Antibody Fv variants against a PadR-family transcription regulator

An arginine, flanked by a lysine and a glycine where a loop entered a helix, marked the site examined here. The target was a transcription regulator PadR N-terminal domain-containing protein from an Acidobacteriota bacterium, and the binder was an antibody Fv. All structures and binding effects described were computed predictions, not experimental findings.

Target sequence: MCKIERVPAPHRIPTLPPKEALILDLLVREPALYGLQLVAASKGRLKRGTVYVTLGRMEEKGYISSRLEDAPPEAGGLPRRIYEPTAFGRRVLDAWTHVARRLSPEFAR

Starting Fv: VH: QVQLVQSGAEVKKPGASVKVSCKASGYTFAEYDINWVRQAPGQGLEWMGEILLVEGVTYYDEKFQGRVTMTRDTSISTAYMELSRLRSDDTAVYYCARANEKDGLSFDYWGQGTTVTVSS VL: DIQMTQSPSFLSASVGDRVTITCRASQSVDIILAWYQQKPEKAPKRLIYKASTLDSGVPSRFSGSGSGTEFTLTISSLQPEDFATYYCQQVDDDPWTFGQGTKLEIK

Co-folded model of the target and the binder:
Amino acid sequence: MCKIERVPAPHRIPTLPPKEALILDLLVREPALYGLQLVAASKGRLKRGTVYVTLGRMEEKGYISSRLEDAPPEAGGLPRRIYEPTAFGRRVLDAWTHVARRLSPEFAR
Amino acid sequence: QVQLVQSGAEVKKPGASVKVSCKASGYTFAEYDINWVRQAPGQGLEWMGEILLVEGVTYYDEKFQGRVTMTRDTSISTAYMELSRLRSDDTAVYYCARANEKDGLSFDYWGQGTTVTVSS
Amino acid sequence: DIQMTQSPSFLSASVGDRVTITCRASQSVDIILAWYQQKPEKAPKRLIYKASTLDSGVPSRFSGSGSGTEFTLTISSLQPEDFATYYCQQVDDDPWTFGQGTKLEIK
């Protein structure tokens, strides 16, 4: 057991709503995706309007970061905004994944 | 300052086609998608479709599928909407609008509108 | 397709009145809803996005609330320049659909 930082404010625990958890999981598996790639990778669990609002909130929380990418060849050289998980975002996902597993022992799949 | 300037009014006969242009300035054109909305006289707003400027991908409302074509020319920051096989009930003001992804894709800037009149 | 239904379709009120316009979605749109003002012979102007976020330059007498399927636009103290037609729009799932509009007339 390693306690690396003593922050005595547990009432400020980072939240991870289901759509944010989904996006974070997708980005941990394959970083540097743009919004439409996230929609496609979600296989219908994210909608186009929802994904952009959710990405904005996740950036505000520090779970992800974004940058303009040099354009991919298939896009005619036009830049796209790509997203990546932060170190903090990875830790938040890991923590809440452990919580979810402990709350659902009968349905561990 | 962001601005969308549309082409001028058109008068067409039934069966003809119309192509409306929408020239953008004051921002990086490819960063935002362009939507087209029309409004018949005395009626509400009707979404026609959109073009995603990076991919060139289009999505059309099913009622316009097969009659509408949306394109862009990124070299002159201009989007186009073409509606074919015009009918008298296509008489409307046609707007282009910029979608802002940070705002949940709502339309933060609109063109001034282009009046298209279809009469025999 | 998500249908957006506004009520009322017409509203007549006096300067200084508080007015409320309601928008109902046929299925949940979360908070992915915008409100537009359109004056006669003009393009629509966005007032509110993400259900409750006021656009830049919009007077503070305008406010939005709601989530899911029920949304409201409120004008806390009606001014003469608020004569217009108001539209809600969902942008959660395509096609992006508008409400039928609410015409607001000043007595």
């Amino acid at each position: 057991m390693c306690k690396i930082e003593r922050v005595p404010a547990p009432h400020r625990i980072p939240t991870l709503p289901p759509k944010e958890a989904l996006i974070l999981d997708l980005l941990v598996r394959e970083p540097a995706l743009y919004g439409l790639q996230l929609v496609a990778a979600s296989k219908g669990r994210l909608k186009r309007g929802t994904v952009y609002v959710t990405l904005g909130r996740m950036e505000e929380k520090g779970y992800i970061s974004s940058r303009l990418e040099d354009a991919p060849p298939e896009a005619g050289g036009l830049p796209r905004r790509i997203y990546e998980p932060t170190a903090f975002g990875r830790r938040v996902l890991d923590a809440w994944t452990h919580v979810a597993r402990r709350l659902s022992p009968e349905f561990a799949r | 300052q962001v601005q969308l300037v549309q082409s001028g009014a058109e008068v067409k006969k039934p069966g003809a086609s119309v192509k409306v242009s929408c020239k953008a300035s004051g921002y990086t054109f490819a960063e935002y998608d362009i939507n087209w909305v029309r409004q018949a006289p005395g009626q509400g707003l009707e979404w026609m479709g959109e073009i995603l400027l990076v991919e060139g991908v289009t999505y059309y409302d099913e009622k316009f599928q097969g009659r509408v074509t949306m394109t862009r020319d990124t070299s002159i920051s201009t989007a186009y909407m073409e509606l074919s096989r015009l009918r008298s009930d296509d008489t409307a003001v046609y707007y282009c609008a910029r979608a802002n992804e940070k705002d949940g894709l709502s339309f933060d800037y609109w063109g001034q509108g282009t009046t298209v009149t279809v009469s025999s | 397709d998500i249908q957006m239904t506004q009520s009322p379709s017409f509203l007549s009120a006096s300067v200084g009145d508080r007015v409320t316009i309601t928008c109902r979605a046929s299925q949940s749109v979360d908070i992915i809803l915008a409100w537009y003002q359109q004056k006669p012979e003009k393009a629509p102007k966005r007032l509110i996005y993400k259900a409750s976020t006021l656009d830049s330059g919009v007077p503070s007498r305008f406010s939005g609330s709601g989530s899911g399927t029920e949304f409201t636009l409120t004008i806390s103290s009606l001014q003469p320049e608020d004569f217009a037609t108001y539209y809600c729009q969902q942008v959660d799932d395509d096609p992006w659909t508008f409400g039928q509009g609410t015409k607001l007339e000043i007595k």

Residues were numbered sequentially along each chain, not by an antibody convention. Each variant was made from, and compared with, the template, meaning the best design at that point.

1. Light-chain D30S replaced an aspartate in CDR-L1 with a small, neutral serine. The aspartate's partners were unknown, because the starting Fv could not be placed reliably on the target. The variant was predicted to be a worse binder than the template and was dropped. Its placement was also uncertain, so a role for the lost charge could only be inferred.

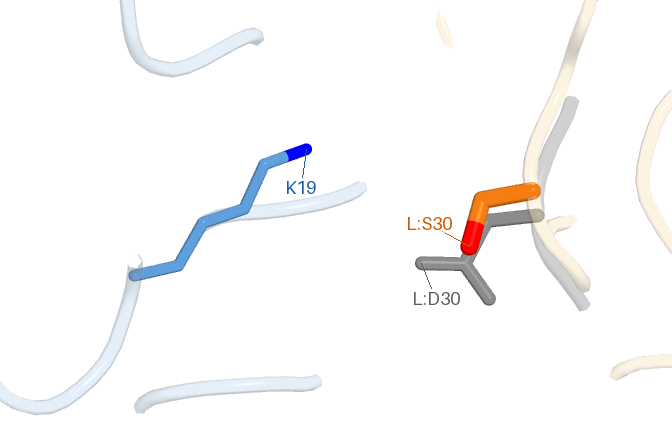
Light-chain D30S near target Lys19, with the old side chain in gray, the new one in orange and target residues in blue. Throughout, dashed lines are the polar contacts of just the one model drawn; the text goes by what most predictions agree on, which may be fewer bonds.

2. Heavy-chain E55L exchanged a CDR-H2 glutamate, which had no assignable contacts, for a hydrophobic leucine. The variant was predicted to bind less strongly than the template. No dependable pose emerged, though the position may have preferred a charged, flexible side chain.

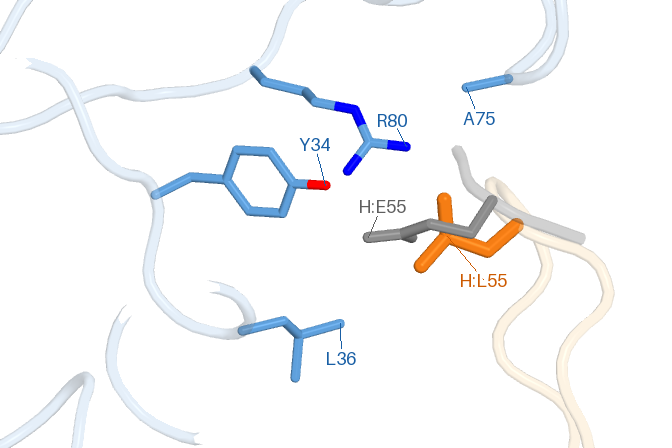
Heavy-chain E55L with target Tyr34, Leu36, Ala75 and Arg80.

3. Heavy-chain L105D in CDR-H3 and light-chain I32H in CDR-L1 made two aliphatic residues polar, neither having known partners. Predicted affinity went down, and the pair was dropped. The binding geometry remained unresolved. Loss of hydrophobic surface was a possible cause, but the two effects could not be separated.

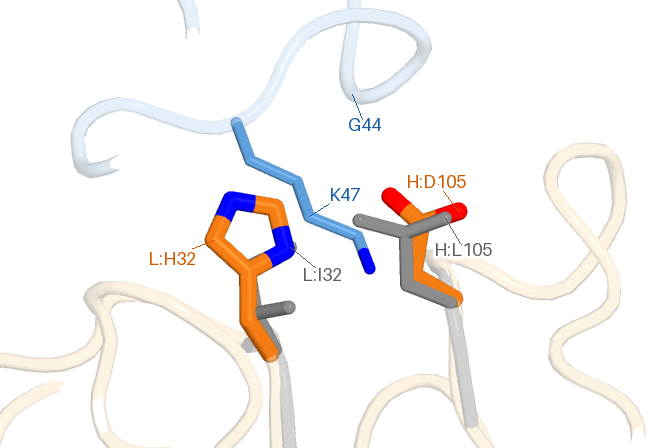
Light-chain I32H and heavy-chain L105D with target Gly44 and Lys47, the old binder superimposed on the new pose.

4. Heavy-chain E101Y and L105F put aromatic rings at two CDR-H3 positions whose contacts were undefined. Together they were predicted to disfavor complex formation, and the template stood. Added bulk may have crowded the loop, although no trustworthy structure was available to show it.

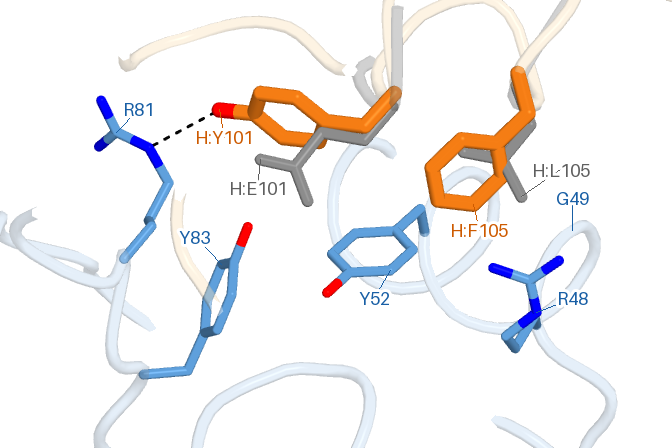
Heavy-chain E101Y and L105F with target Arg48, Gly49, Tyr52, Arg81 and Tyr83.

5. Heavy-chain V54W replaced a CDR-H2 valine of unknown contacts with the much larger tryptophan. Predicted binding held steady, and the valine was kept. The variant had no settled orientation on the target, leaving this tolerance unexplained.

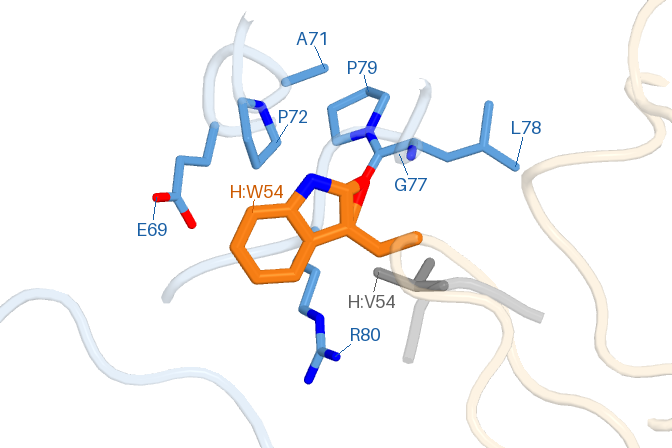
Heavy-chain V54W with target residues including Leu78, Pro79 and Arg80.

6. Heavy-chain E101P substituted proline for the CDR-H3 glutamate, whose partners were still undefined. The variant was predicted to be about as good a binder as the template and was not adopted. It could, however, be placed on the target, with the proline against target Tyr52. Proline rings often stack on aromatic faces, but here the contact brought no evident advantage.

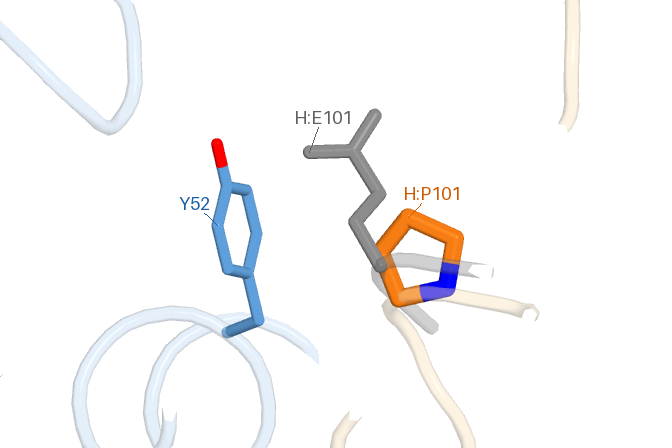
Heavy-chain E101P beside target Tyr52.

7. Light-chain D93E lengthened an acidic CDR-L3 side chain, as yet without assigned contacts, by one methylene. The variant was expected to bind about as strongly as the template, which was retained. Its pose was uncertain, but the result was consistent with a conservative change that preserved the charge.

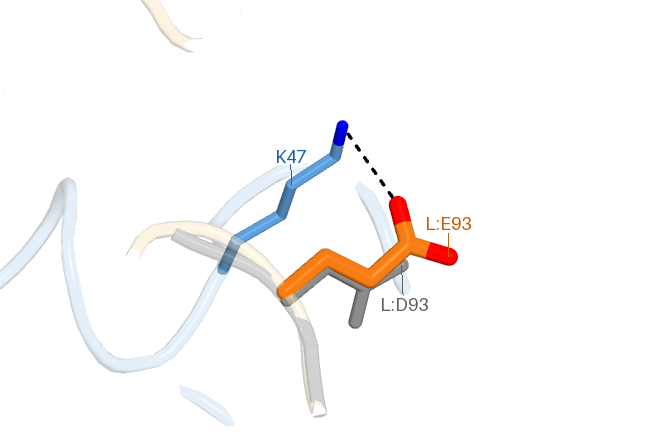
Light-chain D93E beside target Lys47.

8. Heavy-chain E31V in CDR-H1 and G104V in CDR-H3 introduced valines at two positions with no established partners. Predicted affinity was essentially flat, and neither mutation was kept. Without a reliable complex, two neutral effects could not be distinguished from two that cancelled.

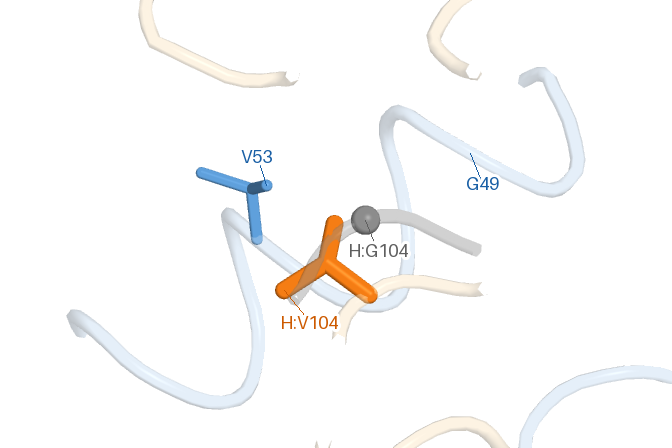
Heavy-chain G104V with target Gly49 and Val53.

9. Light-chain W96F reduced a CDR-L3 tryptophan, whose contacts were unknown, to a smaller aromatic residue. The mutation was predicted to favor complex formation, and the variant became the template. The Fv now had a defined pose, in which light-chain Phe96 only grazed target Arg48. So slight a contact suggested that the benefit came from removing bulk, perhaps letting neighboring loops settle on the target.

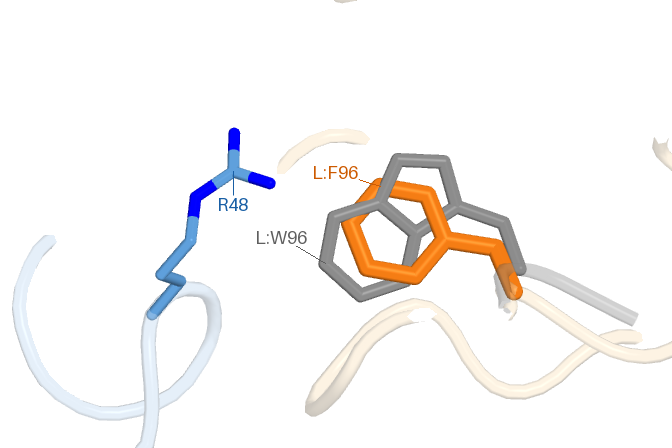
Light-chain W96F beside target Arg48.

10. Heavy-chain L105F, this time alone, enlarged the CDR-H3 leucine that lay against target Arg48, Gly49 and Tyr52. Predicted binding worsened sharply, and the leucine was kept. The variant could no longer be placed with confidence. A rigid ring probably did not fit the helical surface covered by leucine, in line with the earlier pair containing this mutation.

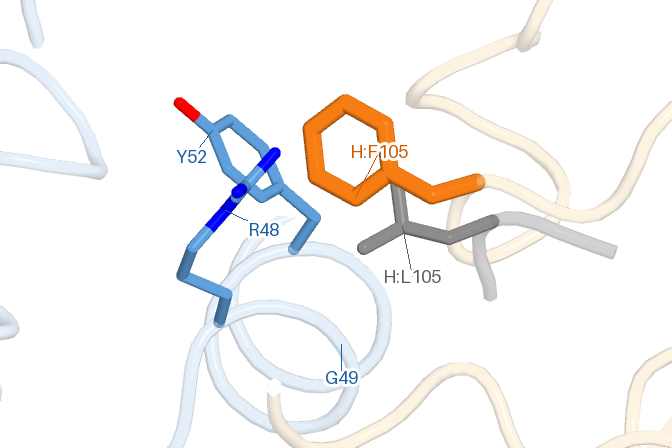
Heavy-chain L105F with target Arg48, Gly49 and Tyr52.

11. Light-chain D92L put leucine in place of a CDR-L3 aspartate. The aspartate rested on target Lys47, made backbone-to-backbone hydrogen bonds with target Arg48 and Gly49, and hydrogen-bonded to both backbone and side chain of target Thr50. The variant was predicted to be a far worse binder than the template, and it lacked a defined pose. The carboxylate probably capped exposed amides at the start of the target helix, which a leucine side chain cannot do.

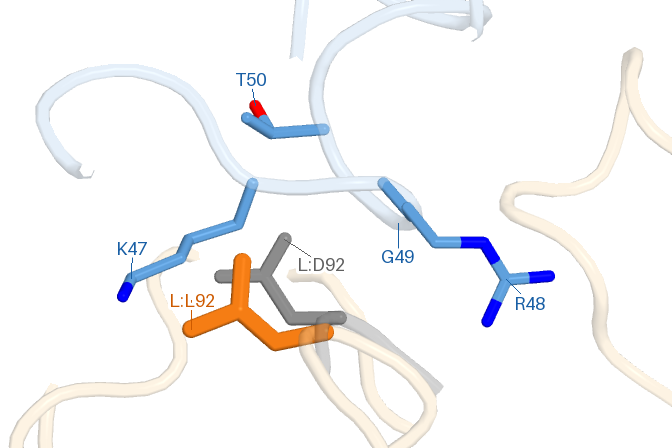
Light-chain D92L with target Lys47, Arg48, Gly49 and Thr50.

12. Light-chain I32L moved the branch point of a CDR-L1 side chain that touched target Gly49, Thr50 and Val53. The variant was predicted to bind less strongly than the template and was dropped. Leucine touched the same residues, and light-chain Asp93 gained a salt bridge to target Lys47. However, light-chain Gln27 lost its hydrogen bond to that lysine, light-chain Lys50 left target Val53, and light-chain Asp92 lost its backbone bond to target Arg48. The altered shape apparently shifted the light chain on the helix.

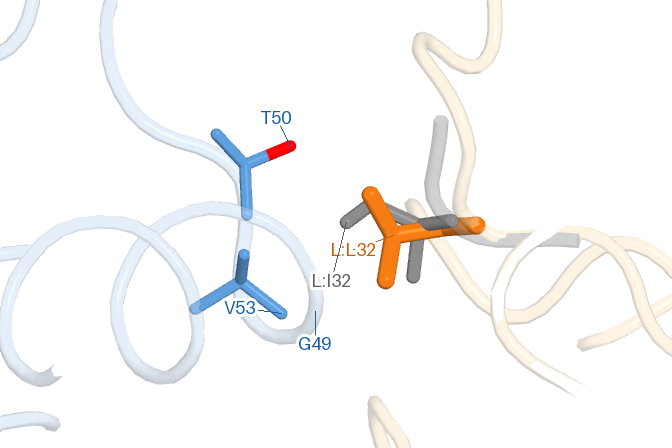
Light-chain I32L with target Gly49, Thr50 and Val53.

13. Heavy-chain E55F and G104H changed a CDR-H2 glutamate lying on target Leu36 and a CDR-H3 glycine that brushed target Gly49 and Val53. Predicted affinity fell steeply, and the template stood. No reliable pose remained. Histidine may have lacked room beside the helix, but this variant could not apportion the loss between the mutations.

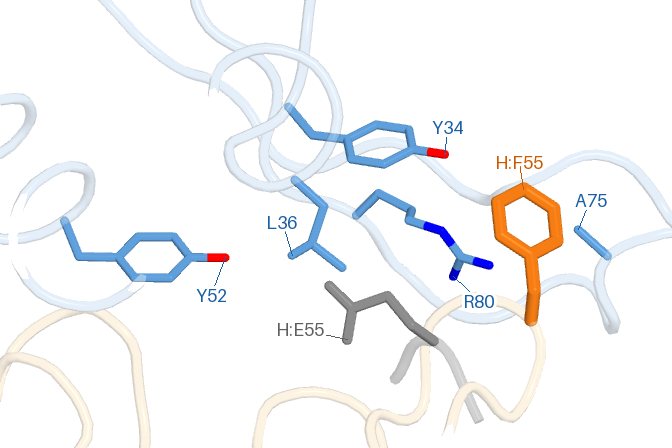
Heavy-chain E55F with target Tyr34, Leu36, Tyr52, Ala75 and Arg80.

14. Light-chain I32V removed one carbon from the isoleucine that contacted target Gly49, Thr50 and Val53. The mutation was predicted to favor complex formation strongly and joined light-chain W96F in the template. Valine still met target Gly49 and Val53, though not Thr50. Heavy-chain Glu101 gained a hydrogen bond to target Tyr52 and light-chain Ile31 reached target Val53, while heavy-chain Tyr59 lost contact with target Arg48. A smaller residue that kept its beta branch probably let the Fv seat better against the helix.

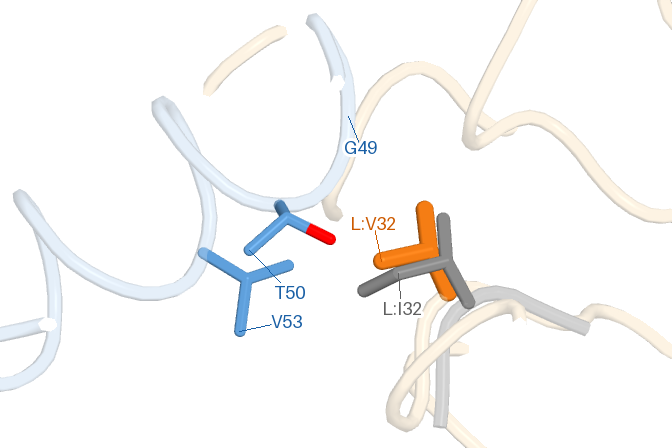
Light-chain I32V with target Gly49, Thr50 and Val53.

15. Light-chain D94Y replaced a CDR-L3 aspartate in marginal contact with target Arg48. Predicted binding worsened greatly, and the aspartate stayed. The tyrosine lay against that arginine and hydrogen-bonded to it, and light-chain Asp93 gained a salt bridge to target Lys47, while light-chain Ser28 lost its backbone hydrogen bond to the same lysine. These contacts did not explain so large a loss, though removing negative charge near two basic residues may have contributed.

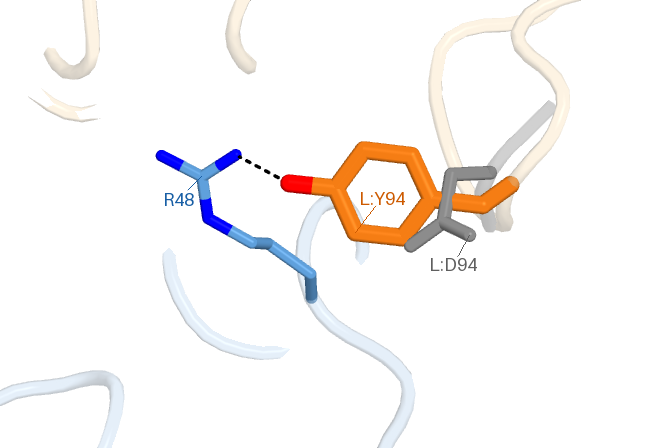
Light-chain D94Y beside target Arg48.

16. Heavy-chain V54A trimmed the CDR-H2 valine that rested on target loop residues Leu78 and Arg80. The variant was predicted to be about as good a binder as the template and was not carried forward. Alanine formed a backbone-to-backbone hydrogen bond with target Leu78, heavy-chain Glu55 reached target Arg80, and heavy-chain Leu105 lost contact with target Gly49. Together with the tryptophan result, this suggested that size mattered little at this position.

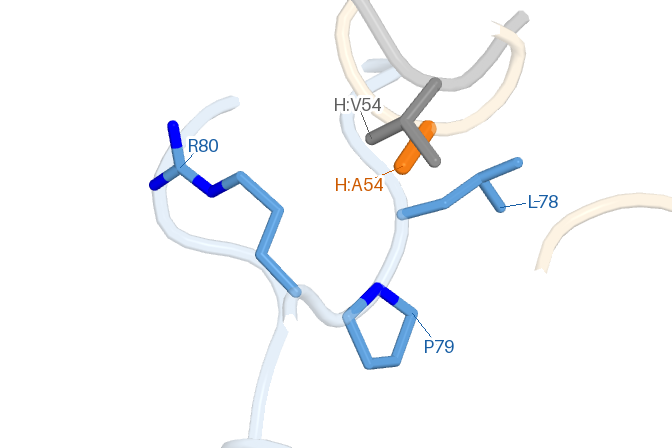
Heavy-chain V54A with target Leu78, Pro79 and Arg80.

17. Heavy-chain E101K reversed the charge of the CDR-H3 residue that touched and hydrogen-bonded to target Tyr52, while light-chain V91N made polar a CDR-L3 residue that skimmed target Gly49. The variant was predicted to bind more strongly and became the template. Lysine stayed against target Tyr52 without the hydrogen bond, and asparagine remained at the edge of target Gly49. Heavy-chain Glu31 gained a salt bridge to target Arg81 and heavy-chain Tyr59 regained target Arg48, whereas heavy-chain Leu105 left target Gly49. The benefit may have been indirect, and neither mutation could be credited alone.

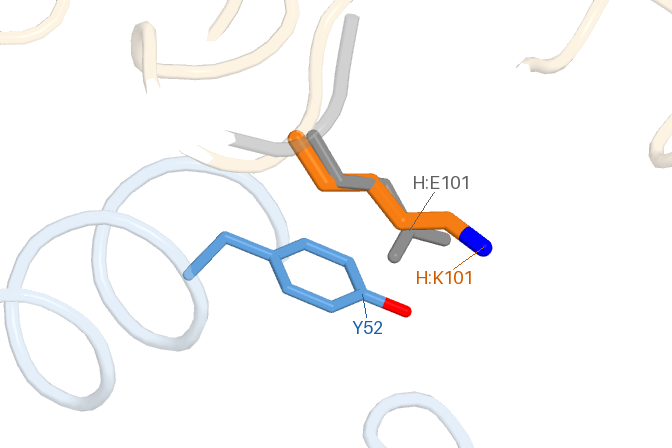
Heavy-chain E101K beside target Tyr52.

18. Heavy-chain E55F, now by itself, replaced the CDR-H2 glutamate lying on target Leu36. Predicted affinity went down, and the glutamate was kept. The ring contacted target Tyr34 and Arg80 as well as Leu36, so lost packing was not the explanation. As leucine had also fared worse here, the position probably favored an acid, whether for solvation or for attraction to the nearby arginine.

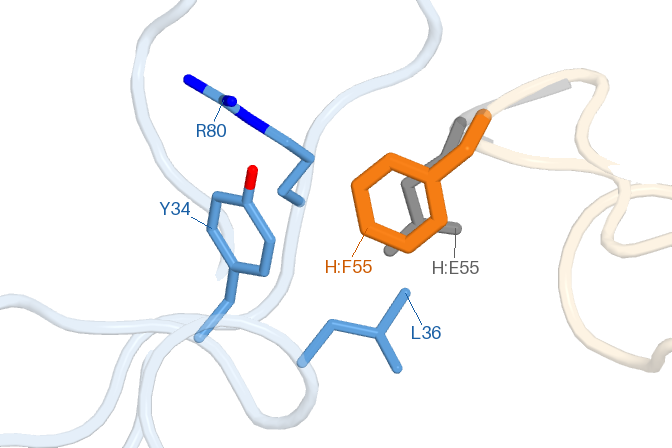
Heavy-chain E55F with target Tyr34, Leu36 and Arg80.

The best design overall was variant 17, carrying light-chain I32V, V91N and W96F and heavy-chain E101K. It was predicted to bind far better than the starting Fv, and its interface was modelled with confidence.

Final Fv: VH: QVQLVQSGAEVKKPGASVKVSCKASGYTFAEYDINWVRQAPGQGLEWMGEILLVEGVTYYDEKFQGRVTMTRDTSISTAYMELSRLRSDDTAVYYCARANKKDGLSFDYWGQGTTVTVSS VL: DIQMTQSPSFLSASVGDRVTITCRASQSVDIVLAWYQQKPEKAPKRLIYKASTLDSGVPSRFSGSGSGTEFTLTISSLQPEDFATYYCQQNDDDPFTFGQGTKLEIK

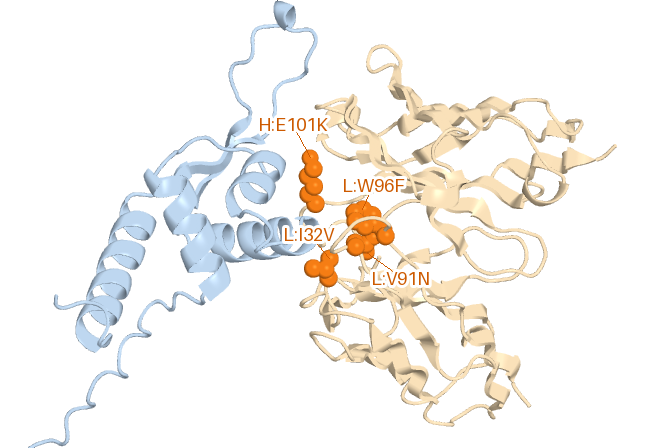
The whole final complex, with the target in pale blue, the binder in pale orange and side chains that differ from the start as orange spheres.

The predictions favored a binder that met target Lys47 and the helix from Arg48 to Val53 with acids and compact hydrophobic residues. Light-chain Asp92 supplied the central hydrogen bonds, and heavy-chain Leu105 covered target Arg48 and Tyr52. Valine was preferred to isoleucine or leucine at light-chain position 32, and phenylalanine to tryptophan at light-chain position 96. Heavy-chain Lys101 lay on target Tyr52, although it was assessed only together with light-chain Asn91.

Around this core, modelled salt bridges joined heavy-chain Glu50 to target Arg48, heavy-chain Glu31 to target Arg81, and light-chain Asp30 to target Lys19, the last offering a possible reason for the D30S result. The predictions also favored keeping the acids at heavy-chain position 55 and light-chain position 94, whereas heavy-chain position 54 tolerated both small and large side chains. They disfavored a hydrophobic replacement for light-chain Asp92, an aromatic ring at heavy-chain position 105, and the exchange of heavy-chain Glu55 or light-chain Asp94 for aromatic residues, even where those added contacts.